# Design review: a minibinder for a Rubroshorea leprosula B3 domain

The target is a TF-B3 domain-containing protein from Rubroshorea leprosula, and the sequence used may cover just one of its domains.

Target sequence: MHLPDVDGGRSVDLTVNASGTQRIFGYYTRDGANRRPVLRSGWRSYVRDKGLQVGHKILFQCVDGFPQYQISAKKKIILLGQETWAEF

Starting 75-residue minibinder: MIEKFLVIFKQDGKKIDEFYGDKFDLAIALMYFAEEYRNSKYILEVYFLDKNGKAKFADSYKADGRKFKIEYELQ

In silico complex, binder last:
């Protein structure tokens, strides 16, 4: 009988395309019915590196291909006198 | 003043799972559900929690297995 790593659960690392740069986002989940994920670094580094703030937008996609997860950040700017959302 | 959210995962009109976190962690919740429930049709309902912990409906998303696109503003 083969079990997943049960030393407190299992770690899942996902490769994410963050606007052309690959990052590893991970979570840790426990076994059984209490599978609430616990966040690992990766994501919080992304938030810090981008300087994500209230008022920014996050676009998250699951697509065909590799990496299957895509994430980008947008902020409101003035372009030709009009507000628009620009990726940064 | 970090706002928090609740995501409720539903299949066939029934709640199957949920995730609590802050609003910056919504992407992780979406990744978690996409990875754990691959090739399933489901609905994610997102609620933002006020300072008293009371949930206010924000949005819902349908997912068909492995393809979705979700955009949200950090409030």
């Amino acid at each position: 009988m083969h079990l997943p790593d049960v030393d407190g659960g299992r770690s899942v690392d996902l490769t994410v395309n963050a606007s052309g740069t690959q990052r590893i986002f991970g979570y840790y989940t426990r076994d059984g019915a209490n599978r609430r994920p616990v966040l690992r670094s990766g994501w919080r580094s992304y938030v810090r590196d981008k300087g994500l703030q209230v008022g920014h937008k996050i676009l998250f996609q699951c697509v065909d291909g590799f990496p299957q997860y895509q994430i980008s950040a947008k902020k409101k700017i003035i372009l030709l006198g009009q507000e628009t959302w620009a990726e940064f | 003043m970090i706002e928090k959210f609740l995501v409720i995962f539903k299949q066939d009109g029934k709640k199957i799972d949920e995730f609590y976190g802050d609003k910056f962690d919504l992407a992780i919740a979406l990744m978690y559900f996409a990875e754990e429930y691959r090739n399933s049709k489901y609905i994610l309902e997102v609620y933002f929690l006020d300072k008293n912990g009371k949930a206010k409906f924000a949005d819902s998303y349908k997912a068909d297995g492995r393809k979705f696109k979700i955009e949200y503003e950090l409030q």

The site combines the target's strand edge around Ile58 to Cys62 with a largely hydrophobic surface that includes Leu14, Tyr27, Leu39, Trp43, Phe60 and Tyr69. The binder pairs its fifth strand with that edge and lays its helix across the surface. All structures and outcomes here are computed, and none comes from an experiment.

Design 1. M31I is predicted to impair binding relative to the starting design. In the binder's helix, isoleucine meets the same target residues as methionine (Leu14, Phe60 and Tyr69), but binder Phe68 loses contact with target Phe60. A shorter, branched side chain may fit this hydrophobic cluster less well.

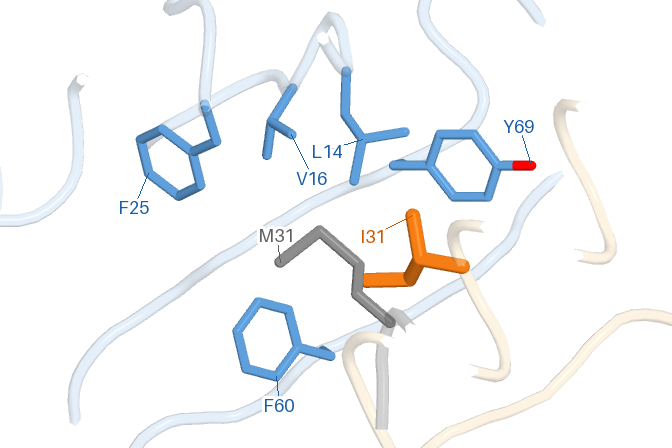
M31I near target Leu14, Phe60 and Tyr69, with the old side chain gray, the new one orange and target residues blue. Here and below, any dashes link polar atoms that lie close in one sampled model; the text follows the consensus of the predictions, so the two can differ.

Design 2. E35D/E73L/L74A gives a large predicted loss. No reliable complex is modelled, so only the old contacts offer clues. Shortening binder Glu35 could break its hydrogen bond to target Tyr69, and alanine has little to replace the packing of binder Leu74 against target Leu52 and Ile58. Position 73 also gives up its charge beside target Lys57.

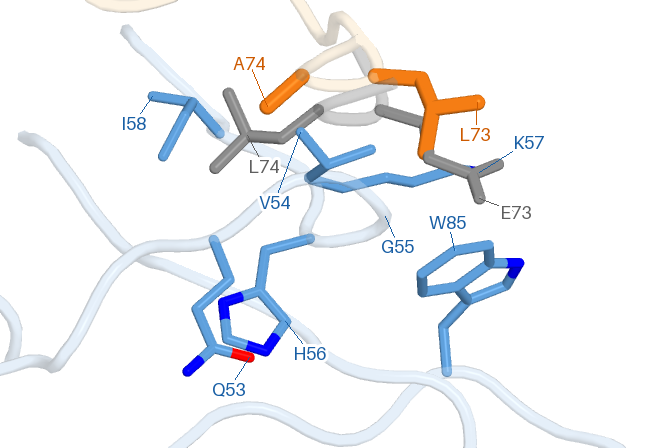
L74A and E73L beside target Gln53 to Ile58 and Trp85.

Design 3. With M31W/F68H/Y72M, predicted affinity decreases sharply, and the binder's placement is uncertain. Tryptophan may crowd the space that binder Met31 fills, while histidine at 68 brings polarity against target Phe60. Binder residue 72 pairs with target Ile58 through its backbone. The three effects cannot be separated.

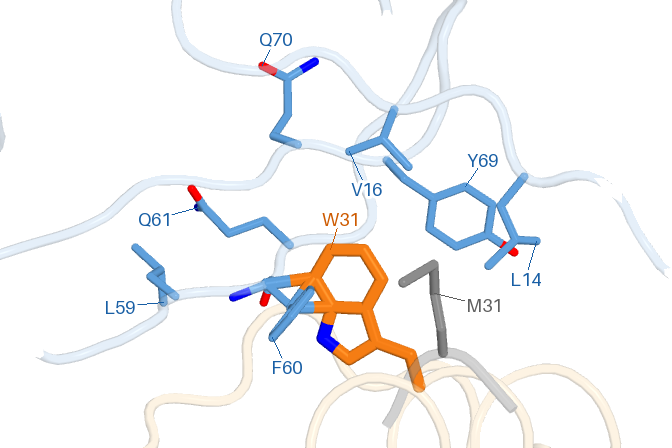
M31W with target Leu14, Val16, Phe60 and Tyr69.

Design 4. D17Y/E36I/I70D is predicted to impair binding severely and yields no dependable complex. Binder Asp17 only grazes target Arg35, but Glu36 has a salt bridge to target Arg10 that isoleucine cannot make. Aspartate at 70, a poor strand former, may also unsettle the backbone pairing with target Phe60.

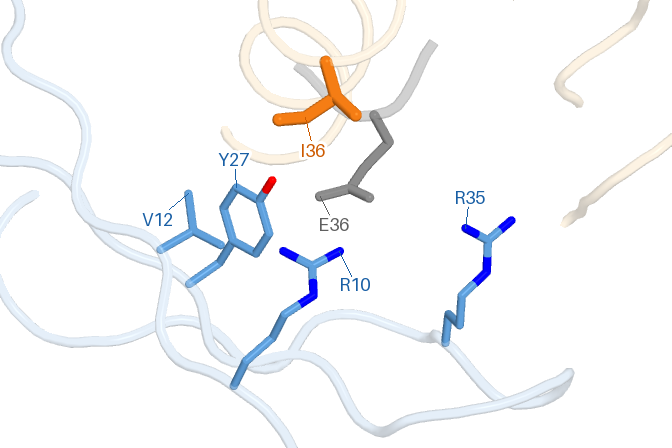
E36I, overlaid on the earlier design's pose, near target Arg10, Val12, Tyr27 and Arg35.

Design 5. E73L leaves predicted affinity about the same and is not kept. Leucine lies against target Gly55 and Lys57 as glutamate does, so the charge here appears dispensable. This suggests that the loss in design 2 involves its other mutations.

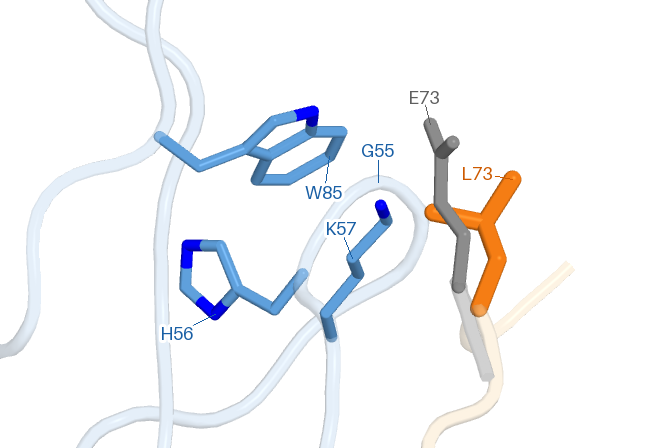
E73L beside target Gly55, His56, Lys57 and Trp85.

Design 6. K41N is a predicted gain and becomes the best design so far. Neither lysine nor asparagine at this position in the binder's third strand touches the target consistently, so the contacts do not explain the result.

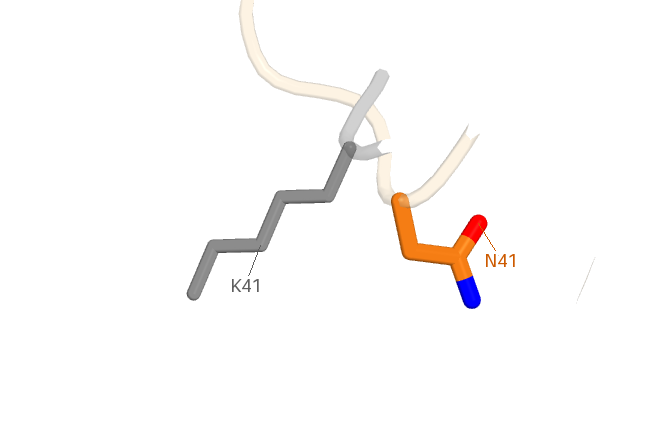
K41N, with the earlier binder overlaid on this design's pose and no target residue near enough to draw.

Design 7. M31R/A34T/F68W brings a large predicted loss, with no trustworthy placement of the binder. Binder Met31 and Phe68 both contact target Phe60 and Tyr69, and Ala34 lies close to that tyrosine. Adding charge and bulk to one hydrophobic cluster plausibly disrupts it, though no single mutation can be blamed.

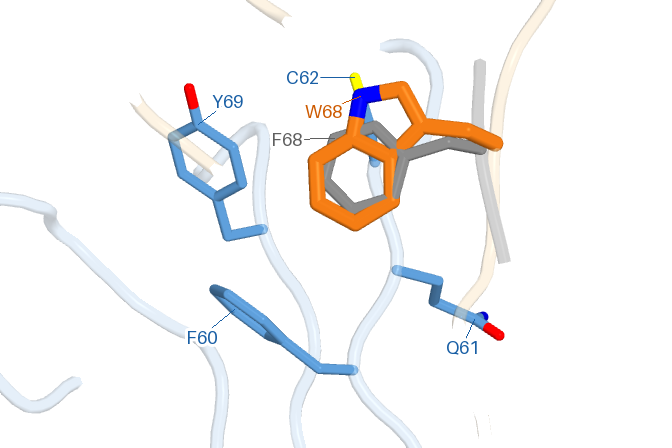
F68W with target Phe60, Gln61, Cys62 and Tyr69.

Design 8. For A27F/R38V/K69Y, predicted affinity decreases steeply. Binder Ala27 touches target Phe60, and phenylalanine extends to target Phe25, Trp43 and Ile71 as well. Valine at 38 loses the arginine's hydrogen bond to target Gln68, while tyrosine at 69 keeps the lysine's contacts with target Leu59 and Gln61. Crowding or the lost bond may outweigh the added packing.

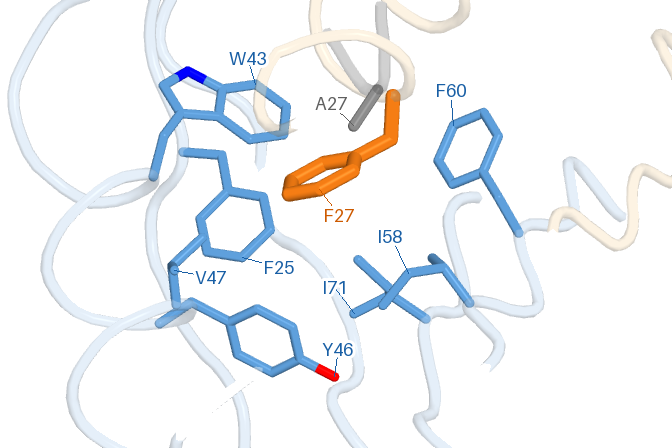
A27F, with the earlier binder overlaid on this design's pose, among target Phe25, Trp43, Phe60 and Ile71.

Design 9. E73I makes essentially no difference to predicted binding and is set aside. Isoleucine keeps target Gly55 and Lys57 and also reaches Trp85, while binder Glu71 loses its salt bridge to target Lys74. Position 73 again looks tolerant.

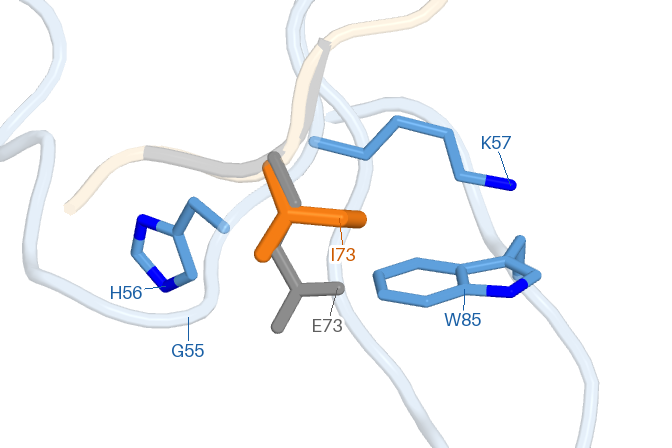
E73I beside target Gly55, Lys57 and Trp85.

Design 10. L74I is predicted to be neutral and is not retained. Near the end of the binder's fifth strand, isoleucine preserves the backbone hydrogen bonds to target Gly55 and His56 and the packing with Leu52, Gln53 and Ile58. It adds contact with target Val54 and His56, but either aliphatic side chain seems adequate.

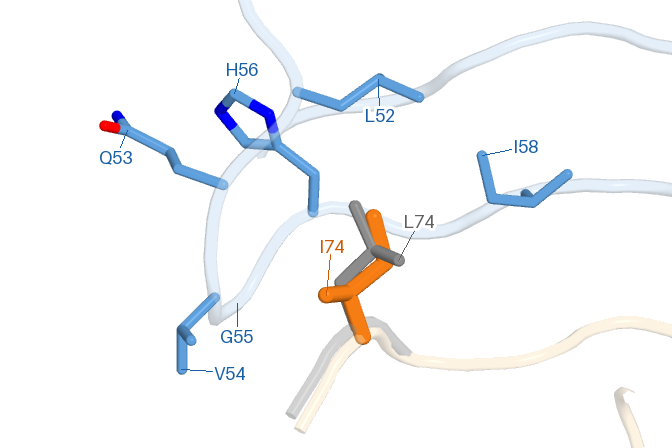
L74I with target Leu52, Gln53, Val54, His56 and Ile58.

Design 11. E36F is predicted to impair binding. This helix position trades a salt bridge with target Arg10 for contact with Val12, and binder Tyr32 and Phe68 lose their respective contacts with target Pro37 and Phe60. An acid appears better suited to this basic border of the site, consistent with design 4.

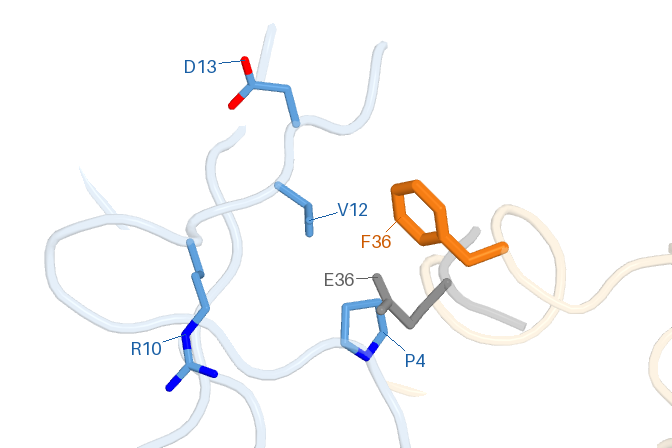
E36F near target Pro4, Arg10, Val12 and Asp13.

Design 12. Q75E produces a large predicted loss. The binder's last residue only brushes target Val54 in either form, and binder Glu71 shifts its packing from target Lys57 to Leu59. These small changes do not account for the size of the effect.

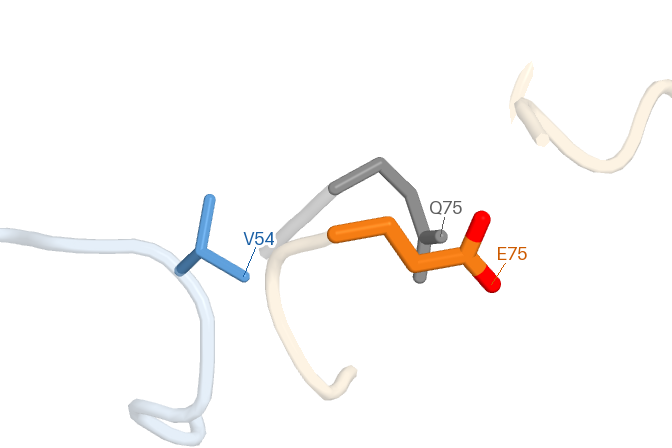
Q75E next to target Val54.

Design 13. M31I, now on the K41N background, is predicted to impair binding greatly. Isoleucine retains target Leu14, Phe60 and Tyr69 but misses Tyr27, which methionine reaches in this background. Together with design 1, this suggests that the position benefits from a long, flexible side chain.

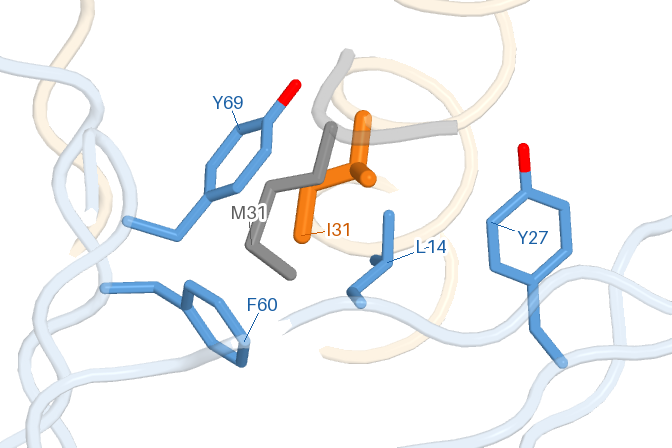
M31I among target Leu14, Tyr27, Phe60 and Tyr69.

Design 14. With I28F, predicted affinity increases, making this the best design so far. In the binder's helix, phenylalanine keeps target Tyr27 and Leu39 and exchanges Pro37 for Trp43. Binder Met31 moves from target Tyr69 to Trp43, and binder Glu36 gains contact with target Tyr27. The ring probably fills the space between the target's aromatic residues better than isoleucine does.

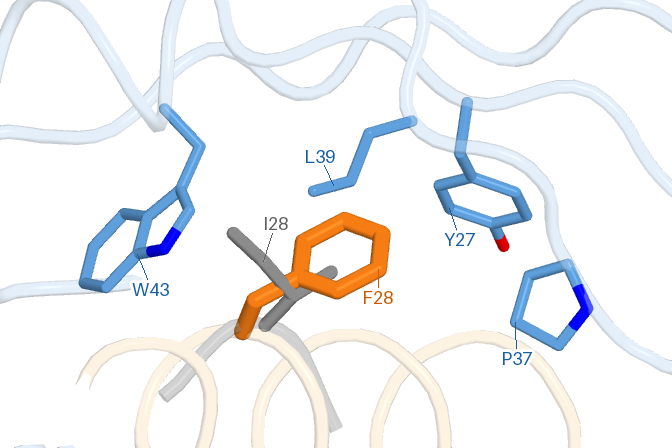
I28F, with the earlier binder overlaid on this design's pose, near target Tyr27, Pro37, Leu39 and Trp43.

Design 15. E35I/G65W/I70Y results in a large predicted loss. Isoleucine at 35 gives up the hydrogen bonds to target Tyr69 and contact with Leu14, although it gains Phe60. Tryptophan at loop position 65 finds no lasting partner, and tyrosine at 70 keeps the backbone bond to target Phe60. The binder shifts, and its Asp25 no longer bonds to target Trp43. Lost polar anchoring may contribute, but no mutation is isolated.

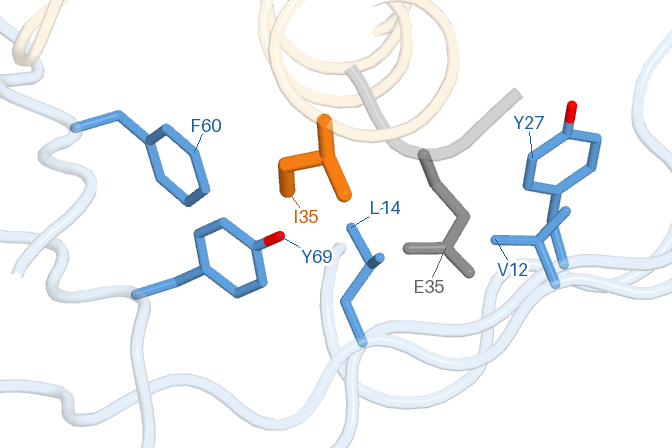
E35I with target Leu14, Tyr27, Phe60 and Tyr69.

Design 16. Predicted affinity decreases heavily with A27H/Y37Q/R38S. Histidine at 27 adds target Phe60 to the alanine's contact with Trp43, while binder Asp25 loses its bonds to target Trp43 and Arg44. Positions 37 and 38 in the binder's loop lose their hydrogen bonds to target Arg35 and Gln68. As in design 8, residue 27 grows and Arg38 is removed, so these explanations remain entangled.

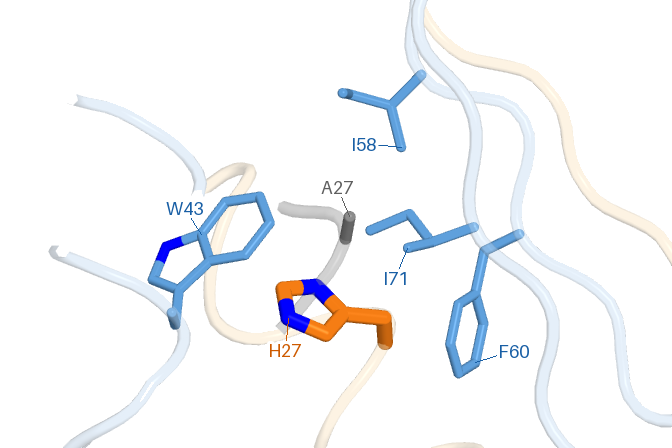
A27H among target Trp43, Ile58, Phe60 and Ile71.

Design 17. I16L/V46I/L74I is predicted to improve binding and is carried forward. Binder positions 16 and 46, in the second and third strands, have no consistent target contact before or after. Isoleucine at 74 keeps the leucine's contacts and adds target Leu52, Val54 and His56. Since L74I alone is neutral in design 10, the gain may reflect the binder's internal packing, the different background or the combination.

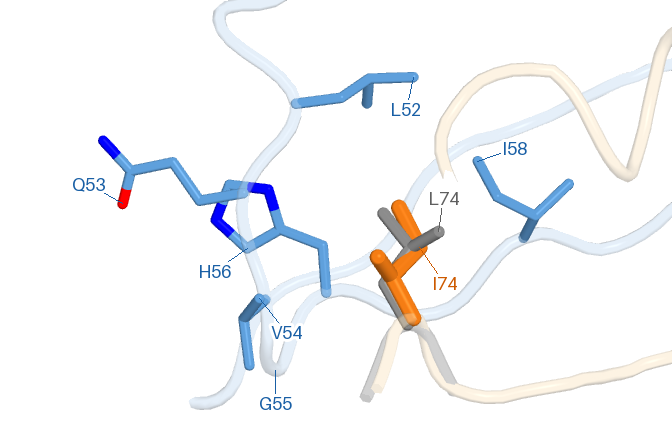
L74I beside target Leu52, Val54, Gly55, His56 and Ile58.

Design 17 is the best overall. It carries I16L/I28F/K41N/V46I/L74I and shows a large predicted gain over the start, with a confidently modelled interface.

Final sequence: MIEKFLVIFKQDGKKLDEFYGDKFDLAFALMYFAEEYRNSNYILEIYFLDKNGKAKFADSYKADGRKFKIEYEIQ

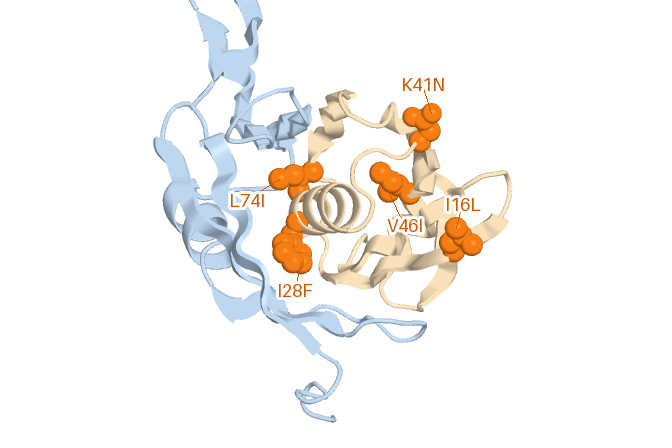
The whole final complex, with the target pale blue, the binder pale orange and side chains that differ from the start as orange spheres.

The predictions favor a binder that pairs a strand with the target's edge and covers the adjoining aromatic surface with a helix. Binder residues 68, 70, 72 and 74 carry the backbone pairing, from target Cys62 to Gly55. Position 74 accepts leucine or isoleucine, and 73 tolerates glutamate or either of those. The hydrophobic center favors an aromatic ring at binder position 28, against target Tyr27, Leu39 and Trp43, and flexible methionine at 31. Keeping Ala27 small and Phe68 in place also looks prudent, though that evidence comes only from combined mutations.

Around this center, the predictions favor an acid at binder position 36 facing target Arg10. Less directly, they support keeping binder Glu35 for target Tyr69, Arg38 for target Gln68 and Asp25 for target Trp43 and Arg44. Asparagine at binder position 41 is favored for reasons the contacts do not reveal. The changes to avoid are isoleucine at 31, phenylalanine at 36, glutamate at 75 and combinations that add bulk to the center while removing the hydrogen bonds around it.